An arginine stands out on this helical site, a positive charge amid glutamates and a hydrophobic patch. The target is a bacterial globin-sensor domain-containing protein, and the binder is a nanobody. Every structure and binding outcome here is a computer prediction, not a measurement.

Target: MVDSIKLLDVTEQNVEEIAEHWAMEVQKNKRTTHYQNIKKEKLVVYAIDFYRNLKKLLVPDDRIEFTQKYFLKYAKKCHEIGIPLHEAIYGLNLMRRHMWLYADFQAIFIDALEHNQAIDSIMRIMLMMDYAVYEITQYYLDKQ

Starting nanobody: EVQLVESGGGLVQAGGSLRLSCVASGITYISKAMAWYRQPPGNERDWVATIYRTSTFYADSVKGRFTVSRDNAKNTLYLQMNSLEPEDTATYYCWDLTRDIWGQGTLVTVSS

Modelled complex:
Amino acid sequence: MVDSIKLLDVTEQNVEEIAEHWAMEVQKNKRTTHYQNIKKEKLVVYAIDFYRNLKKLLVPDDRIEFTQKYFLKYAKKCHEIGIPLHEAIYGLNLMRRHMWLYADFQAIFIDALEHNQAIDSIMRIMLMMDYAVYEITQYYLDKQ
Amino acid sequence: EVQLVESGGGLVQAGGSLRLSCVASGITYISKAMAWYRQPPGNERDWVATIYRTSTFYADSVKGRFTVSRDNAKNTLYLQMNSLEPEDTATYYCWDLTRDIWGQGTLVTVSS
């Protein structure tokens, strides 16, 4: 377990604060207006769940089943609370973005070894997002 | 080491009330996000209630009957259960959402 770990450790240590910042942004962002219909504190609880599970979501291929089940549950929840597909996707992208913003990317990754670890983390997150987009889109299409 | 210990379970007649407590040790403050779950005999754990700071959220099956609250000075989470029904029979678990730590559970049995 080598690192990307600074990013994940910072996220784990600050889960509630990152979740609060995401909830605030998703409610004011013009591309996620349906999130305004949900109490902010409920959104914070949902985001805490996402950020707390990040390490599990970024584990090697033998954990693909976990990732697929997780984003199926995520899609179900978004649909149940009235979030349209494009906002569910954009809101998830905001979760990824706020993780980076909070971690102060430049301060964490200042030498060559840490830059390689940051690139690996980015690639793993991109793969996770690919699975998430597939599962969320499939769920919403199946509900049409 | 952080530990959560539930108490207050027991046998109660339908229509009765119980108050569950969950005391945290090994930390200065319980997390802002705490929850109660329950596991009926032979079933999976079901969500009951969540509290984030002072905001509370409830499963439809317990709305109006159960109240979650916290006392940060005592590092304690509470669940006040009123108008108990036999369907409320379960082992009740305290969960720290942020730390992902569960208590051992306390059994509540509601007789008809």
């Amino acid at each position: 377990m080598v690192d990307s770990i600074k990013l994940l450790d910072v996220t784990e240590q600050n889960v509630e604060e990152i979740a609060e910042h995401w909830a605030m942004e998703v409610q004011k962002n013009k591309r996620t207006t349906h999130y305004q219909n949900i109490k902010k504190e409920k959104l914070v609880v949902y985001a805490i769940d996402f950020y707390r599970n990040l390490k599990k979501l970024l584990v090697p291929d033998d954990r693909i089943e976990f990732t697929q089940k997780y984003f199926l549950k995520y899609a179900k929840k978004c649909h149940e609370i009235g979030i349209p597909l494009h906002e569910a996707i954009y809101g998830l992208n905001l979760m990824r973005r706020h993780m980076w913003l909070y971690a102060d990317f430049q301060a964490i990754f200042i030498d060559a070894l840490e830059h390689n670890q940051a690139i690996d983390s980015i690639m793993r997150i991109m793969l996770m997002m690919d699975y998430a987009v597939y599962e969320i889109t499939q769920y919403y299409l199946d509900k049409q | 080491e952080v530990q959560l210990v539930e108490s207050g379970g027991g046998l109660v007649q339908a229509g009765g009330s119980l108050r569950l407590s969950c005391v945290a040790s090994g930390i200065t403050y319980i997390s802002k996000a705490m929850a109660w779950y329950r596991q009926p005999p032979g079933n999976e754990r079901d969500w009951v209630a969540t509290i984030y700071r002072t905001s509370t959220f409830y499963a439809d099956s317990v709305k109006g009957r159960f109240t979650v609250s916290r006392d940060n000075a005592k590092n304690t989470l509470y669940l006040q259960m009123n108008s108990l029904e036999p369907e409320d029979t379960a082992t009740y678990y305290c969960w720290d959402l942020t730390r992902d730590i569960w208590g051992q559970g306390t059994l509540v049995t509601v007789s008809s």

Numbering runs sequentially along each chain, not by an antibody scheme. Each mutant is built from and compared with the reference, the best design so far, initially the starting nanobody.

Q: Consider A33L, Y52G, S55D and D100R. Binder Tyr52, in CDR2, hydrogen-bonds to target Glu20 and covers the patch of Val44, Val45 and Ile48. Binder Ala33 grazes the site, while Ser55 and Asp100 meet target Glu41 and Arg52, respectively. Do these substitutions raise, lower or preserve predicted binding?

A: They lower it sharply, leaving no reliable pose. Glycine removes a central ring and arginine faces a like charge, so either could be responsible.

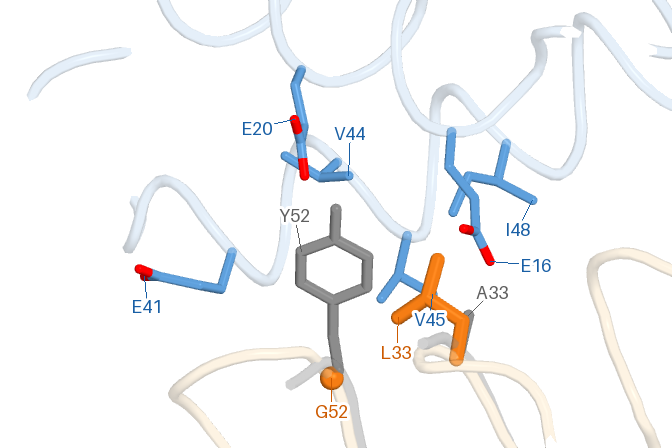
Y52G and A33L overlaid on the reference pose near target Glu20 and Ile48, with old side chains gray, new ones orange and target residues blue. Throughout, dashed lines are the polar contacts of just the one model drawn; the description keeps to bonds found in a majority of the models.

Q: Binder Lys32, in CDR1, contacts target Glu16 and salt-bridges Glu20; binder Trp95, in CDR3, rests against target Arg52. Do K32R and W95Y strengthen the modelled hold?

A: No, it stays roughly where it was, and neither substitution is kept. Binder Arg32 pairs with target Glu16 instead, and binder Tyr95 adds a hydrogen bond to target Arg52. Contacts gained and lost nearby may balance out.

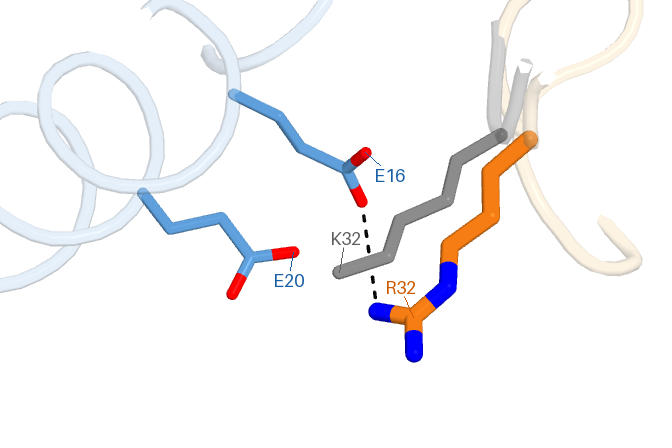
K32R beside target Glu16 and Glu20.

Q: Binder Tyr52 covers the hydrophobic patch, and Phe57 lies against target Lys39, Glu41 and Lys42. Binder Trp95 and the Leu97 backbone meet target Arg52. Is the Y52M, F57Y, W95Y, L97M mutant likely to gain or lose affinity?

A: Likely to lose a great deal, with no convincing complex emerging. W95Y was tolerated alongside K32R, so suspicion falls elsewhere, especially on methionine, which lacks tyrosine's ring and hydroxyl.

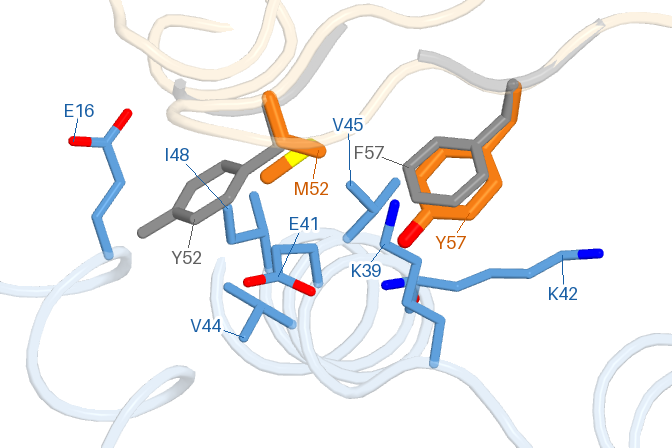
Y52M and F57Y overlaid on the reference pose near target Lys42 and Val45.

Q: Binder Ser31 brushes target Glu16, binder Lys32 pairs with target Glu20, and binder Thr98 hydrogen-bonds to target Glu16. Does the S31D, K32Y, T98R mutant enhance predicted binding?

A: No, it greatly reduces it, and the pose is uncertain. Adding an acid to CDR1 while removing a base plausibly sets that loop against the target's glutamates.

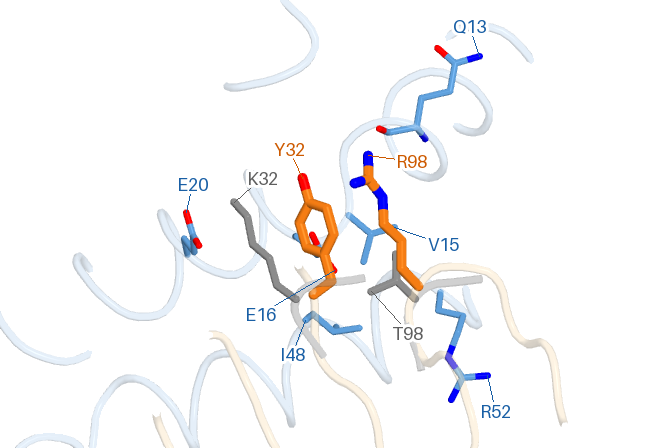
T98R and K32Y overlaid on the reference pose near target Val15, Glu16 and Glu20.

Q: Binder Arg53 pairs with target Glu20, binder Thr98 touches target Val15 and Glu16, and binder Leu97 and Asp100 hold target Arg52. Is the R53K, L97Y, T98L, D100Y mutant predicted to bind more tightly than the reference?

A: Yes, more tightly, and it becomes the reference. Binder Lys53 keeps the salt bridge, while Tyr97 and Leu98 settle on target Val45 and Ile48, respectively. Binder Tyr100 lies along target Arg52 and hydrogen-bonds to Asn53 and Lys56. Better hydrophobic coverage may outweigh the aspartate's lost salt bridge, though no single substitution can be credited.

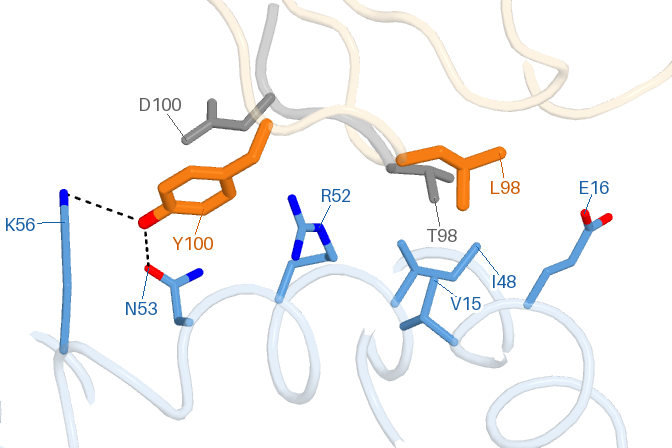
T98L and D100Y with target Ile48, Arg52, Asn53 and Lys56.

Q: Consider K32N and Y100D. Binder Lys32 now salt-bridges target Glu16, and binder Tyr100 spans target Arg52, Asn53 and Lys56. Does the pair raise, lower or preserve computed binding?

A: It lowers it steeply, with no dependable pose. Aspartate served in the starting design, but the altered CDR3 may rely on the ring; losing lysine could also contribute.

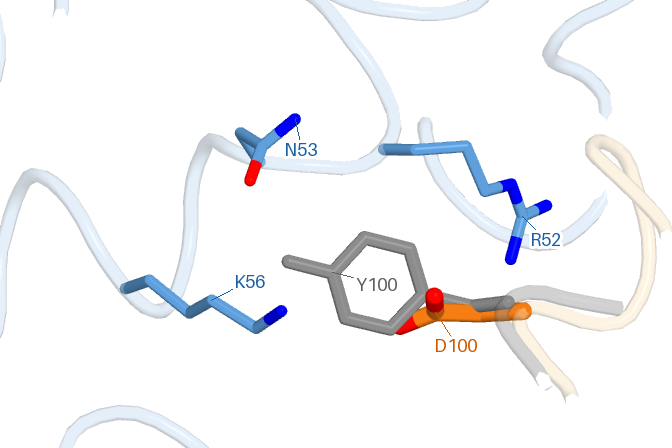
Y100D beside target Arg52, Asn53 and Lys56.

Q: Binder Lys32 pairs with target Glu16, binder Ser55 and Phe57 both contact target Lys39 and Glu41, and binder Arg99 skims target Arg52. Do K32R, S55N, F57I and R99Y strengthen the predicted hold?

A: No, it gets much weaker, and no clear placement emerges. Since K32R was tolerated earlier, disturbed CDR2 packing is one plausible cause.

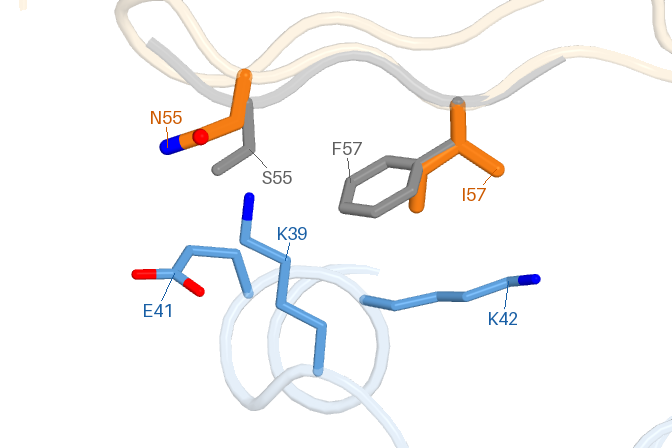
F57I and S55N overlaid on the reference pose near target Lys39, Glu41 and Lys42.

Q: Binder Leu98 sits against target Ile48, and binder Tyr100 against target Arg52. Is the L98S, Y100D mutant likely to gain or lose affinity?

A: Likely to lose heavily, with no trustworthy pose. Two small polar side chains probably cannot replace the packing surface of leucine and tyrosine.

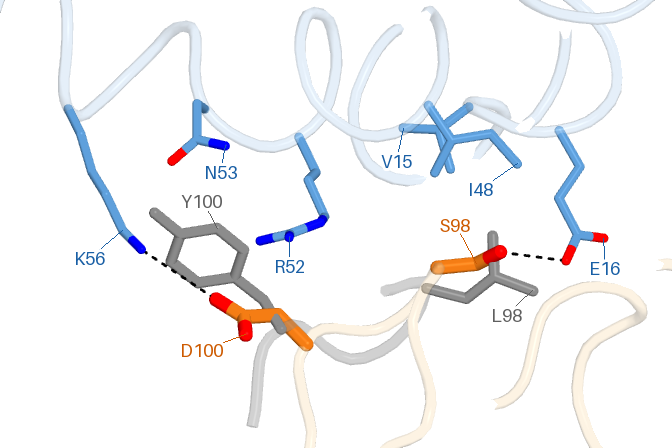
L98S and Y100D with target Ile48, Arg52 and Lys56.

Q: Binder Lys32 salt-bridges target Glu16, while binder Thr54, in CDR2, makes no lasting contact. Does the K32T, T54E mutant enhance modelled binding?

A: Yes, it enhances it, and both substitutions enter the reference. Binder Thr32 hydrogen-bonds to target Glu16, so a positive charge seems dispensable here. Binder Glu54 finds no steady partner, and the contacts do not explain the gain.

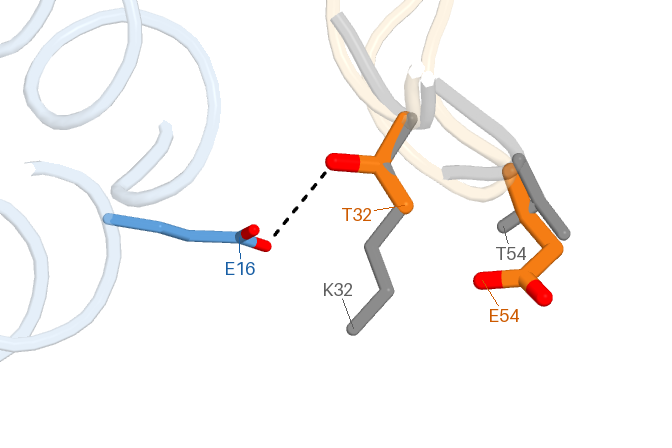
K32T and T54E with target Glu16.

Q: Binder Tyr52 hydrogen-bonds to target Glu16 and Glu20, binder Phe57 leans on target Lys39, Glu41 and Lys42, and binder Tyr97 covers target Val45. Is the Y52S, F57L, Y97E mutant expected to bind more tightly than the reference?

A: No, far less tightly, and its position is unresolved. Losing both tyrosines probably uncovers the hydrophobic patch, while glutamate brings charge to a nonpolar spot.

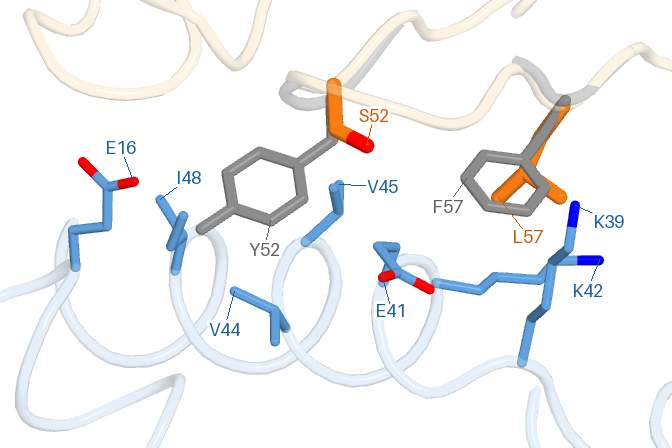
Y52S and F57L overlaid on the reference pose near target Glu41, Val44 and Val45.

Q: Consider T32Y, K53R, L98T and Y100D. The outgoing binder residues contact target Glu16, Glu20, Ile48 and Arg52, respectively. Does this set raise, lower or preserve predicted binding?

A: It lowers it severely, without a credible pose. Three substitutions restore starting residues, probably surrendering CDR3 packing, and tyrosine may fit poorly at binder position 32.

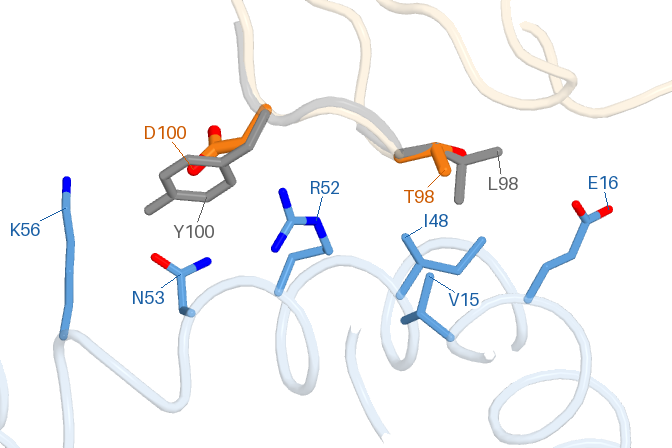
Y100D and L98T overlaid on the reference pose near target Ile48 and Arg52.

Q: Binder Thr32 bonds to target Glu16, and binder Tyr97 touches target Val45. Binder Arg99 grazes target Arg52, which binder Tyr100 covers. Do T32P, Y97L, R99K and Y100N strengthen the computed hold?

A: No, it gets weaker. Binder Pro32 has no steady contact, and Leu97 moves to target Ile48 and Arg52. Binder Asn100 keeps target Arg52 but misses Asn53 and Lys56. Lost hydrogen bonds and shorter reach may explain the decline.

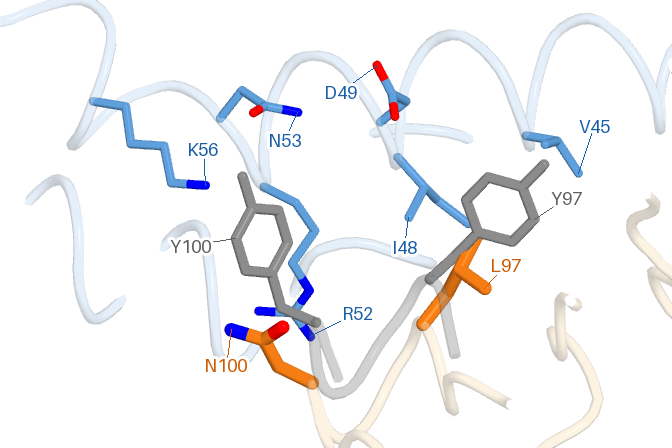
Y97L and Y100N with target Val45, Ile48 and Arg52.

Q: Binder Thr32 and Tyr100 hydrogen-bond to target Glu16 and Asn53, respectively, and binder Ser55 adjoins target Glu41. Is the T32L, S55D, Y100F mutant likely to gain or lose affinity?

A: Likely to lose much of it, with no firm pose. Three hydroxyls vanish and an acid lands beside a glutamate, so lost bonding and repulsion are both candidates.

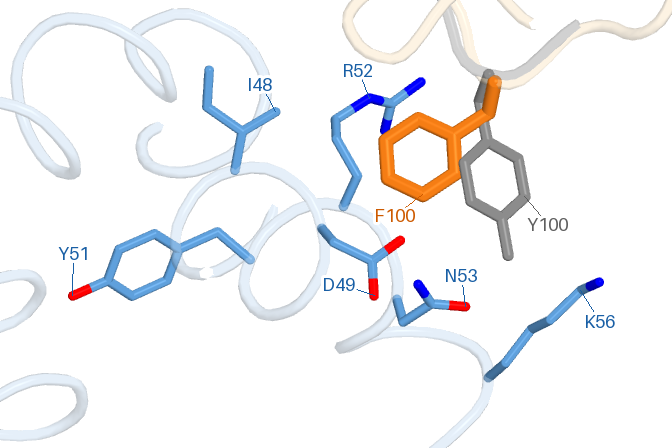
Y100F overlaid on the reference pose near target Arg52, Asn53 and Lys56.

Q: Binder Thr32 meets target Glu16, binder Ser55 and Phe57 share target Glu41, and binder Tyr100 rests on target Arg52. Does the T32Y, S55D, F57W, Y100W mutant enhance predicted binding?

A: No, it reduces it drastically, leaving the complex ill defined. Larger rings may crowd the interface, and the aspartate again risks repulsion.

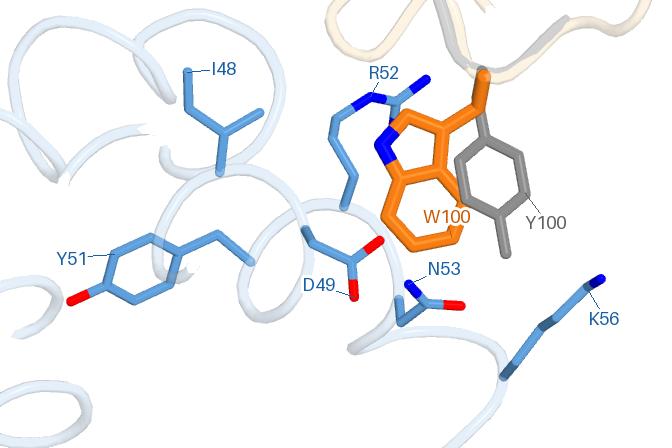
Y100W overlaid on the reference pose near target Asp49, Arg52 and Asn53.

Q: Binder Tyr52 and Lys53 both engage target Glu20, while binder Ser55 and Tyr97 touch target Glu41 and Val45, respectively. Is the Y52N, K53E, S55I, Y97F mutant predicted to bind more tightly than the reference?

A: No, much less tightly, and no pose can be trusted. Removing the central ring while turning a salt bridge into facing acids is a likely explanation.

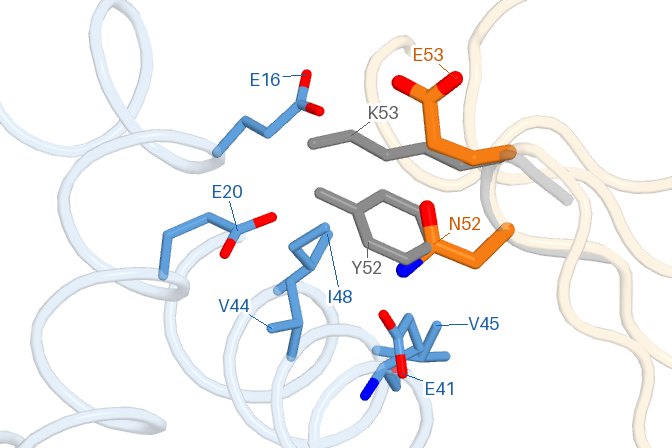
Y52N and K53E overlaid on the reference pose near target Glu20 and Val44.

Q: Consider Y29R, I30L and F57L. Binder Tyr29 and Ile30, in CDR1, have no stable contacts, while Phe57 lies against target Lys39, Glu41 and Lys42. Do these substitutions raise, lower or preserve modelled binding?

A: They raise it and are carried forward. The pose shifts, bringing binder Leu57 onto target Tyr46 and Asp49, and the binder's framework Trp47 onto target Arg52. Binder Thr32 loses its hydrogen bond and Lys53 its salt bridge. The smaller leucine may permit better seating, or the arginine may suit the acidic surface from a distance; their effects cannot be separated.

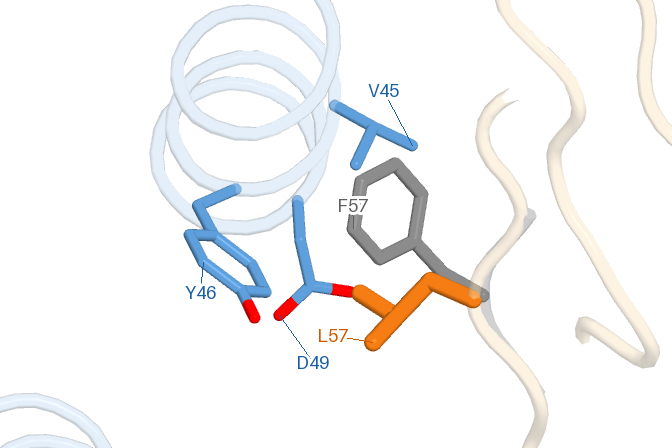
F57L near target Val45, Tyr46 and Asp49, with the previous binder overlaid on the new pose.

This mutant is the best design overall, with a confidently modelled interface and predicted binding far better than the start. It carries Y29R, I30L, K32T, R53K, T54E, F57L, L97Y, T98L and D100Y.

Final nanobody: EVQLVESGGGLVQAGGSLRLSCVASGITRLSTAMAWYRQPPGNERDWVATIYKESTLYADSVKGRFTVSRDNAKNTLYLQMNSLEPEDTATYYCWDYLRYIWGQGTLVTVSS

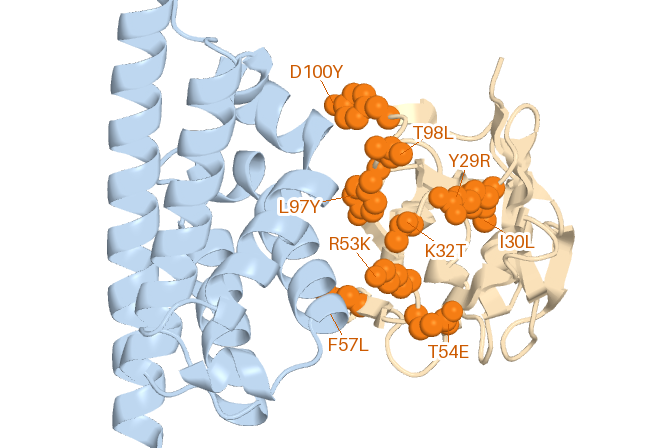
The final complex, with the target pale blue, the binder pale orange and side chains that differ from the start as orange spheres.

The predictions favor hydrophobic cover at the center of this site, with polar partners around it. Binder Tyr52 supplies both, lying on target Val44 and Ile48 while hydrogen-bonding to Glu20. A small serine at binder position 55 bonds to target Glu41, and leucine at binder position 57 fits against target Tyr46 and Asp49. In the binder's framework, Trp47 covers target Arg52, and binder Asp60 salt-bridges target Lys73.

In CDR3, they favor binder Tyr97, Leu98 and Tyr100 as a group, although partners depend on the pose. Binder Tyr97 ends up on target Val15 and Ile48, and binder Tyr100 on target Glu12 and Gln13.

The predictions disfavor replacing binder Tyr52 or Tyr100, putting tyrosine at binder position 32, and placing acids at binder positions 31, 53, 55 or 97, although one is accepted at 54. Each warning comes from mutants with several substitutions, so it marks a risk rather than an isolated cause.